# Side-chain replacements in a minibinder against SIX homeobox 6

The site on SIX homeobox 6 S homeolog posed a mixed chemical problem. Aliphatic and aromatic side chains from helices and loops lay alongside arginines and exposed backbone, so a binder had to cover nonpolar surface while accommodating charges and hydrogen-bonding groups. All structures and binding outcomes described here were computed, with no experimental measurement behind them.

Target sequence: MFQLPILNFSPQQVAGVCETLEESGDIERLGRFLWSLPVAPAACEALNKNESVIRARAIVAFHTGNFRDLYHIVEHHKFTKESHMKLQALWLEAHYQEAEKLRGRPLGPVDKYRVRKKFPLPRTIWDGEQKTHCFKERTRHLLREWYLQDPYPNPGKKRELAQATGLSATQVGNWFKNRRQRDRAAAAKNRLQQQVLSQGSGHSLGPDDRGETLGSASSPAASLSSKAATSAISITSSDSECDI

Starting binder, a 66-residue helical miniprotein: SREEALRRLIRRMRRIARRLGYSERQFEVLLIAFTMELRKFGIYGDVEREPDKIASMFEEYAREYQ

Here is the predicted structure of the unmutated complex.
Amino acid sequence: MFQLPILNFSPQQVAGVCETLEESGDIERLGRFLWSLPVAPAACEALNKNESVIRARAIVAFHTGNFRDLYHIVEHHKFTKESHMKLQALWLEAHYQEAEKLRGRPLGPVDKYRVRKKFPLPRTIWDGEQKTHCFKERTRHLLREWYLQDPYPNPGKKRELAQATGLSATQVGNWFKNRRQRDRAAAAKNRLQQQVLSQGSGHSLGPDDRGETLGSASSPAASLSSKAATSAISITSSDSECDI
Amino acid sequence: SREEALRRLIRRMRRIARRLGYSERQFEVLLIAFTMELRKFGIYGDVEREPDKIASMFEEYAREYQ
Repeated sequence: MFQLPILNFSPQQVAGVCETLEESGDIERLGRFLWSLPVAPAACEALNKNESVIRARAIVAFHTGNFRDLYHIVEHHKFTKESHMKLQALWLEAHYQEAEKLRGRPLGPVDKYRVRKKFPLPRTIWDGEQKTHCFKERTRHLLREWYLQDPYPNPGKKRELAQATGLSATQVGNWFKNRRQRDRAAAAKNRLQQQVLSQGSGHSLGPDDRGETLGSASSPAASLSSKAATSAISITSSDSECDI
Repeated sequence: SREEALRRLIRRMRRIARRLGYSERQFEVLLIAFTMELRKFGIYGDVEREPDKIASMFEEYAREYQ
């Protein structure tokens, strides 16, 4: 077993090659490399579980027009966040191209919106709990930090936060109002759930809103239709204030 | 020994890649990809008996990527 890495490459070394070729954008070489990998199940078990190898196969499938292979790969592997943005883009673009082929002409913005609604992102390439926000992530972080200290900022503080974030004072005020409504709805839902279950839980609402639990707004979908509220019980008003 | 012959071959291929202008990282990529393609075609060359042939094949492979 003391042979040089050339003769016995680890799955990590193979994944590193895939990552390097992907980063350079050399899809032809990436496809050739993937073709050269072993196909027998016993010989390629670890490679077929490696996310970088699986992502590389999806990328090559897209660029060679094998969209059914792309969809299969994406739907059958739970990807980590580092792969989400790229694979979401490939998923959407593949569906756009199929729709364009079917219609015989380019898609307008409305057509693209309908494609996104018809072919939602599978949960393997997005968490389902993150929403696209109009605010920059830094903006959301600043506002959330202050909300944890004081959910009811006075007008002076609203202006101060507006200056720090590049928003209007009205937008800051709406953000705090919507956040308070969301927290109230979550508490009410938690109490109803406790009643239905007949189990008396002491928990009303988790405190995980501290820090960066909102996550990044990394969805490739356009944030054109942020709403003040959803029909979901626990949701505050929408992020429509982001549409400055 | 076979291990020594393999080490000499790797050093030779590294020098070839360096002469062609590749970084050490790029050499690693070329080496892994070259080896996998050889295995795919069932070409396993005897590193003790045919080191010149293997090195020549590697050089042609590396030039293709330029």

Each round tested one or two replacements in the incumbent, the best design up to that point.

## Helix 2 against the target's helices

Round 1 tested R25→A in binder helix 2, where the arginine hydrogen-bonded to the target's T20 and G16 backbone. When it was introduced, predicted binding weakened. Alanine kept no steady contact, and the loss of a long hydrogen-bond donor probably accounted for the decline.

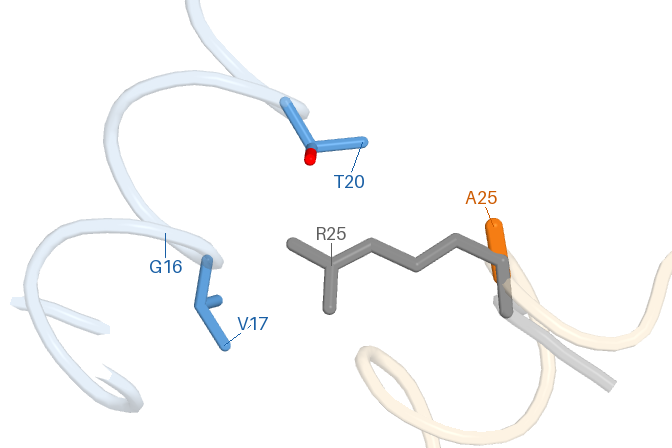
R25→A near target G16, V17 and T20, with the old side chain in gray, the new one in orange and target residues in blue. Here and below, any dashes link polar atoms that lie close in one sampled model; the text counts only contacts that most of the models share.

Round 2 made I32→M, replacing a helix 2 residue that nestled against target F9, Q13, V17 and F33. The replacement appeared to impair modelled binding severely. No reliable bound arrangement emerged, which suggested that this largely nonpolar patch suited compact, branched isoleucine better than a longer, flexible chain.

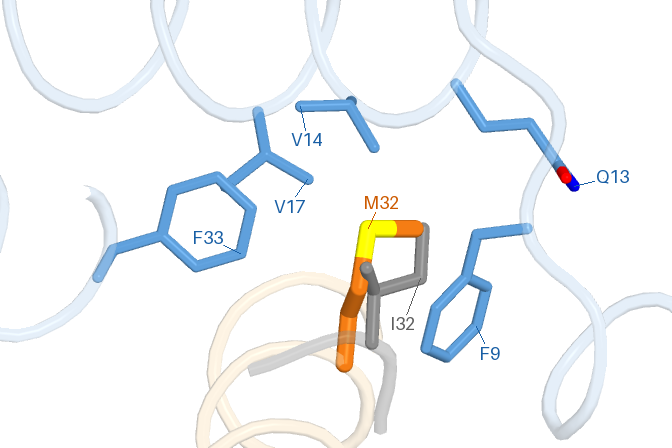
I32→M with target F9, Q13, V14, V17 and F33.

Round 3 introduced E37→S in the same helix, where the glutamate lay against target R32 and formed a salt bridge with it. Swapped into the incumbent, serine sharply reduced predicted binding. The binder could no longer be placed with confidence, plausibly because a short, neutral side chain could not pair with the arginine.

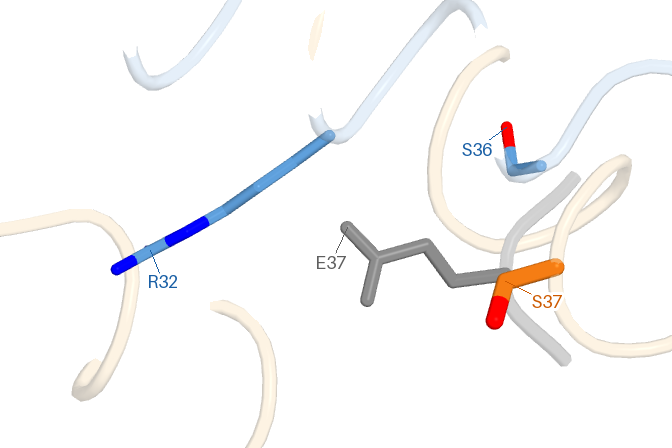
E37→S with target R32 and S36.

## The target's N-terminal segment and the adjoining helices

Round 4 combined R2→E in helix 1 with T35→V in helix 2. The arginine had no consistent partner, and the threonine rested on target F9. Under this pair, predicted binding was better, and the design became the incumbent. E2 grazed target Q3, V35 touched both F2 and F9 of the target, and binder L6 gained contact with target I6. Exchanging a hydroxyl for a methyl probably suited the aromatic surroundings, although the two replacements were not tested separately.

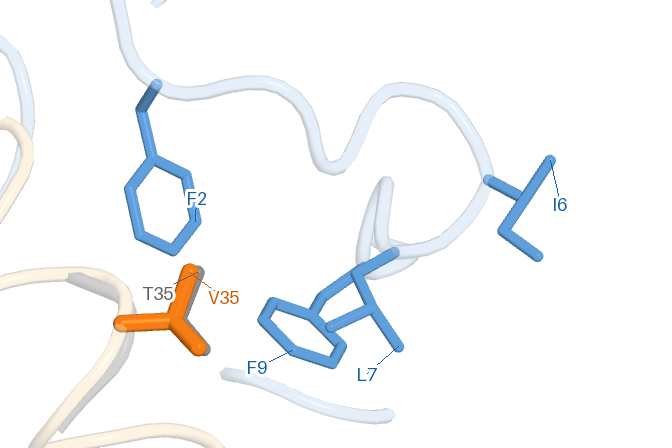
T35→V with target F2, I6, L7 and F9.

Round 5 paired E2→D with L38→M in helix 2. E2 had only brushed target Q3, while L38 lay on target F2. Once both were introduced, the modelled interaction persisted essentially unaltered, and the incumbent was kept. D2 picked up target F2 as M38 let it go. Binder Y44 lost target M1, and binder E37 lost its packing against target R32. The gain and losses may have offset one another, or these contacts may have mattered little.

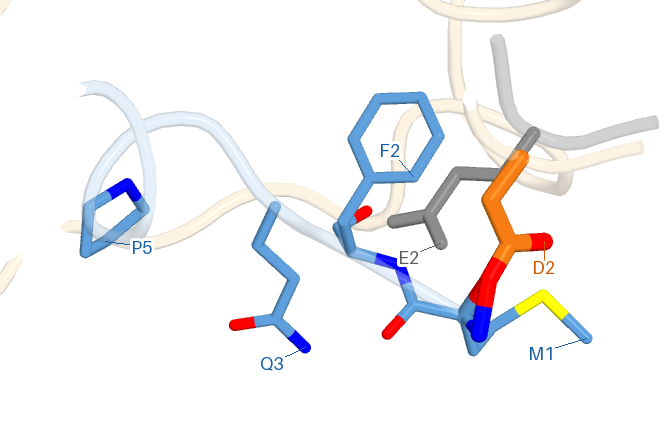
E2→D with target M1, F2, Q3 and P5.

Round 6 tried I32→V, shortening the side chain set against target F9, Q13, V17 and F33. The result was likely a poorer binder than the incumbent. Valine kept the nonpolar partners but missed Q13, and binder L38 and Y44 lost target F2 and M1, respectively. Together with round 2, this suggested a close fit that needed both isoleucine's branching and its length.

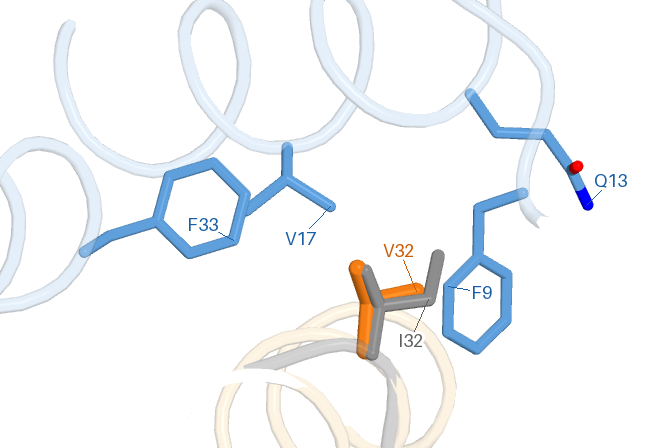
I32→V with target F9, Q13, V17 and F33.

Round 7 combined E3→A in helix 1 with Y65→H in helix 4. E3 had made glancing contact with target I6, and Y65 leaned on target R29. When both were introduced, computed binding weakened. A3 had no stable partner and H65 still met R29, but binder E64 lost a backbone hydrogen bond to R29 and binder L38 left target F2. The smaller ring may have supported the arginine less well, though either replacement could have been responsible.

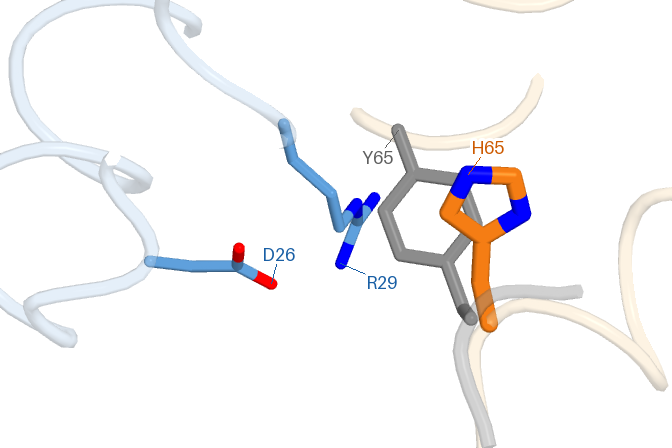
Y65→H with target D26 and R29.

Round 8 made V35→Y and D46→Q. V35 touched target F2 and F9, whereas D46, in helix 3, had no lasting contact. The pair appeared to impair predicted binding. Q46 also stayed clear of the target, while Y35 met target L4, L7 and F9 in a shifted complex. Binder A5, L6 and Y44 found new N-terminal partners, but the L6 and L38 contacts with target I6 and F2 disappeared, as did the hydrogen bond from binder R25 to target T20. Tyrosine's bulk may have forced the shift, although its effect was not isolated.

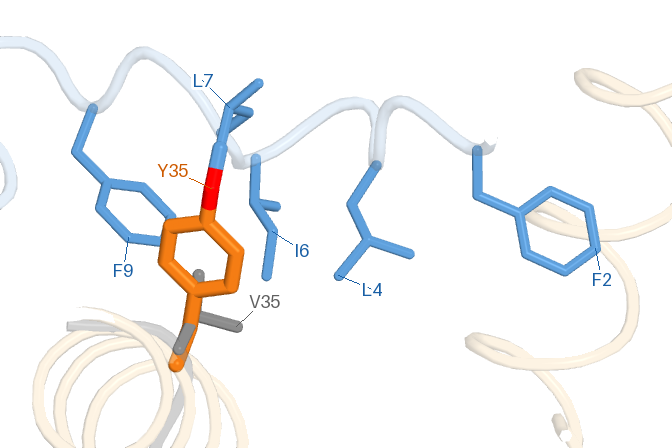
V35→Y with target F2, L4, I6, L7 and F9.

## Around target L7 and F33

Round 9 tested V47→M at a helix 3 position with no steady target contact. Swapped into the incumbent, methionine boosted predicted binding and was carried forward. It reached target L7, and the binder settled differently, with its L38 and Y44 giving up target F2 and M1. The longer nonpolar chain probably helped by covering a leucine that valine could not reach.

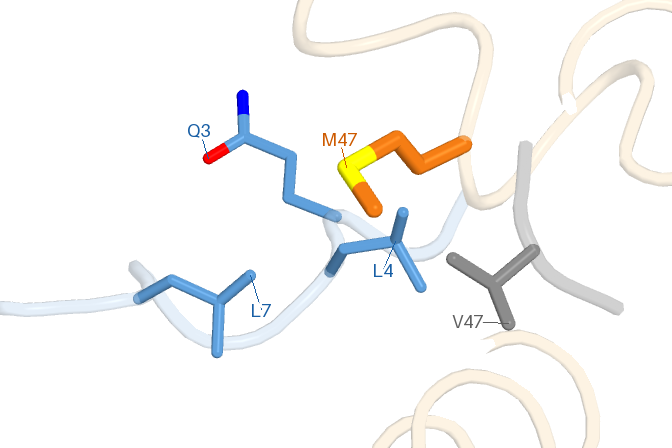
V47→M with target Q3, L4 and L7.

Round 10 introduced L6→E in helix 1, where the leucine rested against target L7. Under this replacement, modelled binding was worse. Glutamate nevertheless touched target L4, I6 and L7 and hydrogen-bonded to the I6 backbone. The cost of stripping water from a carboxylate among nonpolar side chains likely outweighed the added contacts.

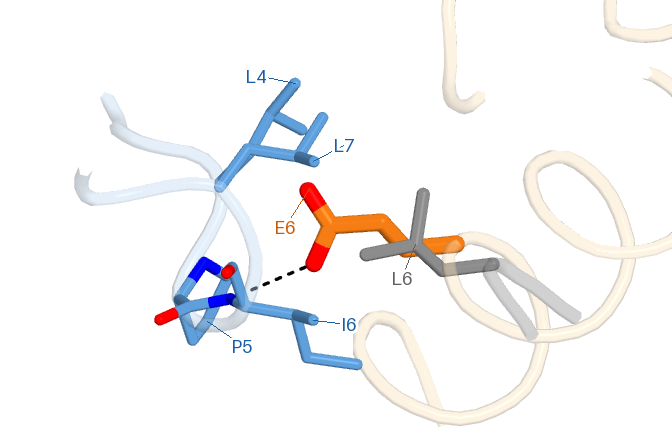
L6→E with target L4, P5, I6 and L7.

Round 11 paired I10→V in helix 1 with M36→F in helix 2. I10 skimmed target L7, and M36 made only light contact with target F9, V14, F33 and S36. Once both were introduced, the predicted interaction strengthened, giving a new incumbent. V10 remained marginal, whereas F36 packed against target V14, F33, L37 and P38. A broad, rigid ring probably filled this hydrophobic recess better than methionine, though a contribution from V10 could not be excluded.

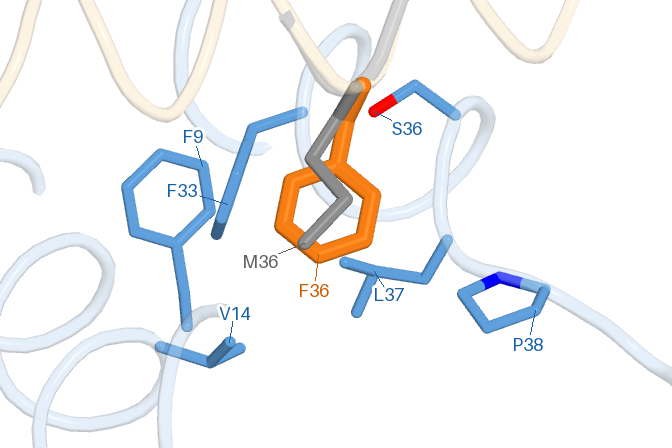
M36→F with target F9, V14, F33, S36, L37 and P38.

## The W35 side of the site and nearby binder positions

Round 12 made F41→L in helix 2, replacing a ring that lay on target W35. The variant was predicted to be on par with the incumbent and was not adopted. Leucine scarcely reached W35, but binder F27 and L31 gained target F2, and binder F36 gained target F9. Either these contacts compensated or the aromatic pairing contributed little.

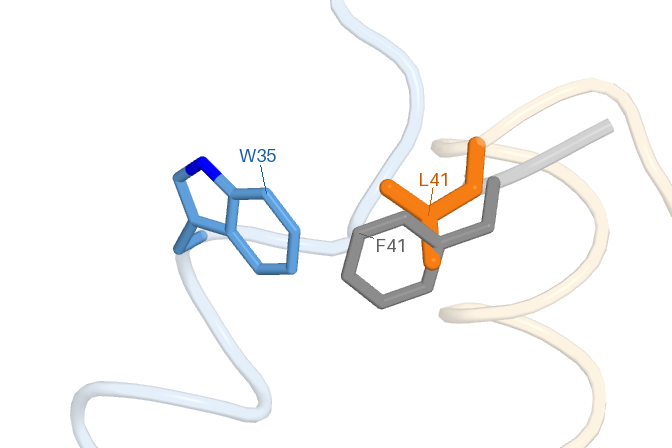
F41→L with target W35.

Round 13 tested I43→E in helix 3, at a position without a regular target partner. When it was introduced, predicted binding declined. E43 made no steady contact either. Binder F36 and F41 gained target F9 and S36, respectively, but binder K40 lost its hydrogen bond and packing with target W35, and binder R25 lost the target G16 backbone. The charge may have disturbed the binder's own packing and so acted indirectly.

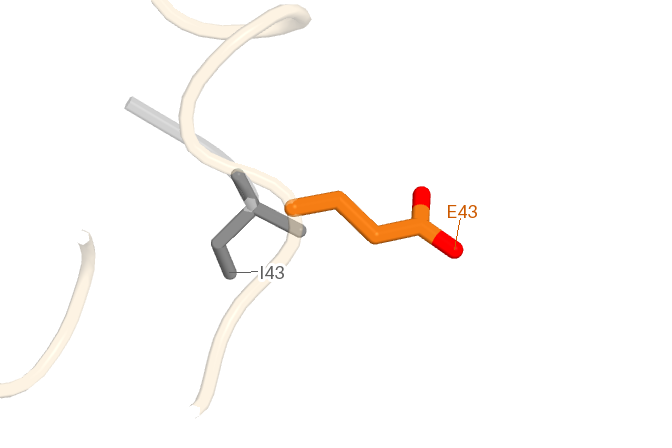
I43→E, with no target residue close enough to be drawn.

Round 14 introduced E60→D in helix 4, where the glutamate did not engage the target. The replacement appeared to impair computed binding. Aspartate also lacked a partner, so the contacts offered no explanation, although its lower helix propensity might have played a part.

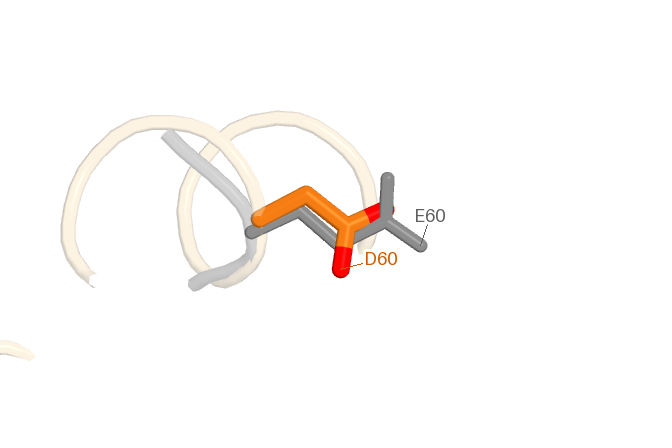
E60→D, with no target residue near enough to be shown.

Round 15 combined F36→L with Y61→V in helix 4. F36 sat against target V14, F33, L37 and P38, and Y61 just reached target R32. Swapped into the incumbent, the pair lowered predicted binding. L36 touched only target F9 and F33, V61 had no steady contact, and binder E64 lost its salt bridge to target R32, although binder E28 and L31 gained target F2. An underfilled recess and poorer pairing with R32 were both plausible causes.

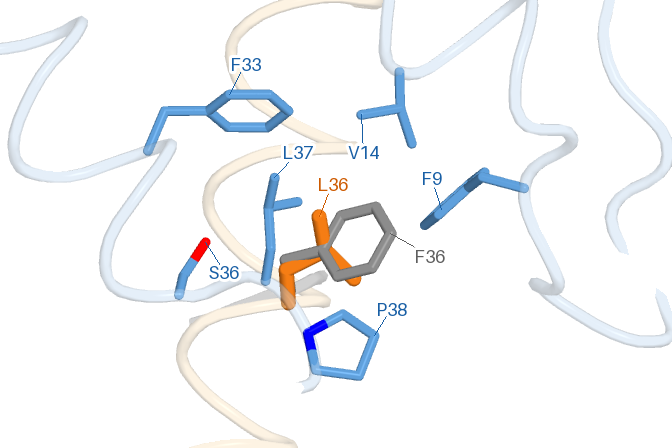
F36→L with target F9, V14, F33, S36, L37 and P38.

## What the predictions favored at this interface

The best design was that of round 11, carrying R2→E, I10→V, T35→V, M36→F and V47→M. It was predicted to bind far better than the starting design, with a confidently modelled interface.

Final binder: SEEEALRRLVRRMRRIARRLGYSERQFEVLLIAFVFELRKFGIYGDMEREPDKIASMFEEYAREYQ

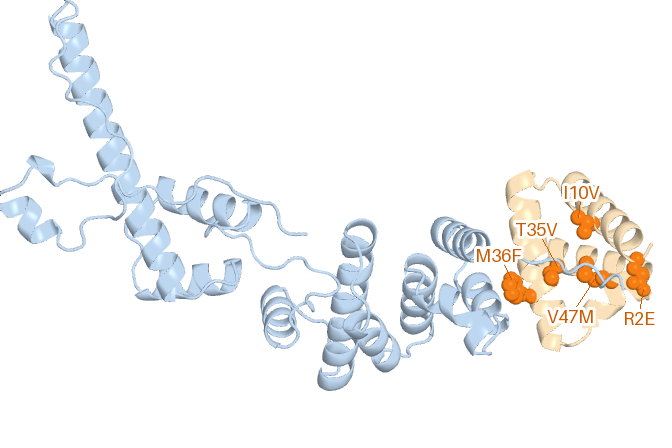
The final complex, with the target in pale blue, the binder in pale orange and side chains differing from the start as orange spheres.

The predictions favored a closely fitted nonpolar center on binder helix 2, with isoleucine at position 32 against target F9, V17 and F33. Valine at 35 beside target F9 and phenylalanine at 36 against target V14, F33, L37 and P38 were also favored, though each arrived with a second replacement. Target L7 was best served by nonpolar side chains, namely leucine at binder position 6 and methionine at 47.

Around this center, the models favored long polar side chains: binder R25 for target G16 and T20, and binder E37 for target R32. The best design also held R32 through binder E64 and Y65, and bonded binder R39 and K40 to the backbones of target L7 and W35. Binder position 41 accepted either phenylalanine or leucine.

The predictions argued against shortening binder R25 or E37, putting methionine or valine at 32, placing glutamate at 6 or 43, or using aspartate at 60. Tyrosine at 35, leucine at 36 and histidine at 65 were doubtful choices, each having appeared only in a pair that fared worse. Extra contacts with the target's extreme N-terminus were an unreliable guide to better predicted binding.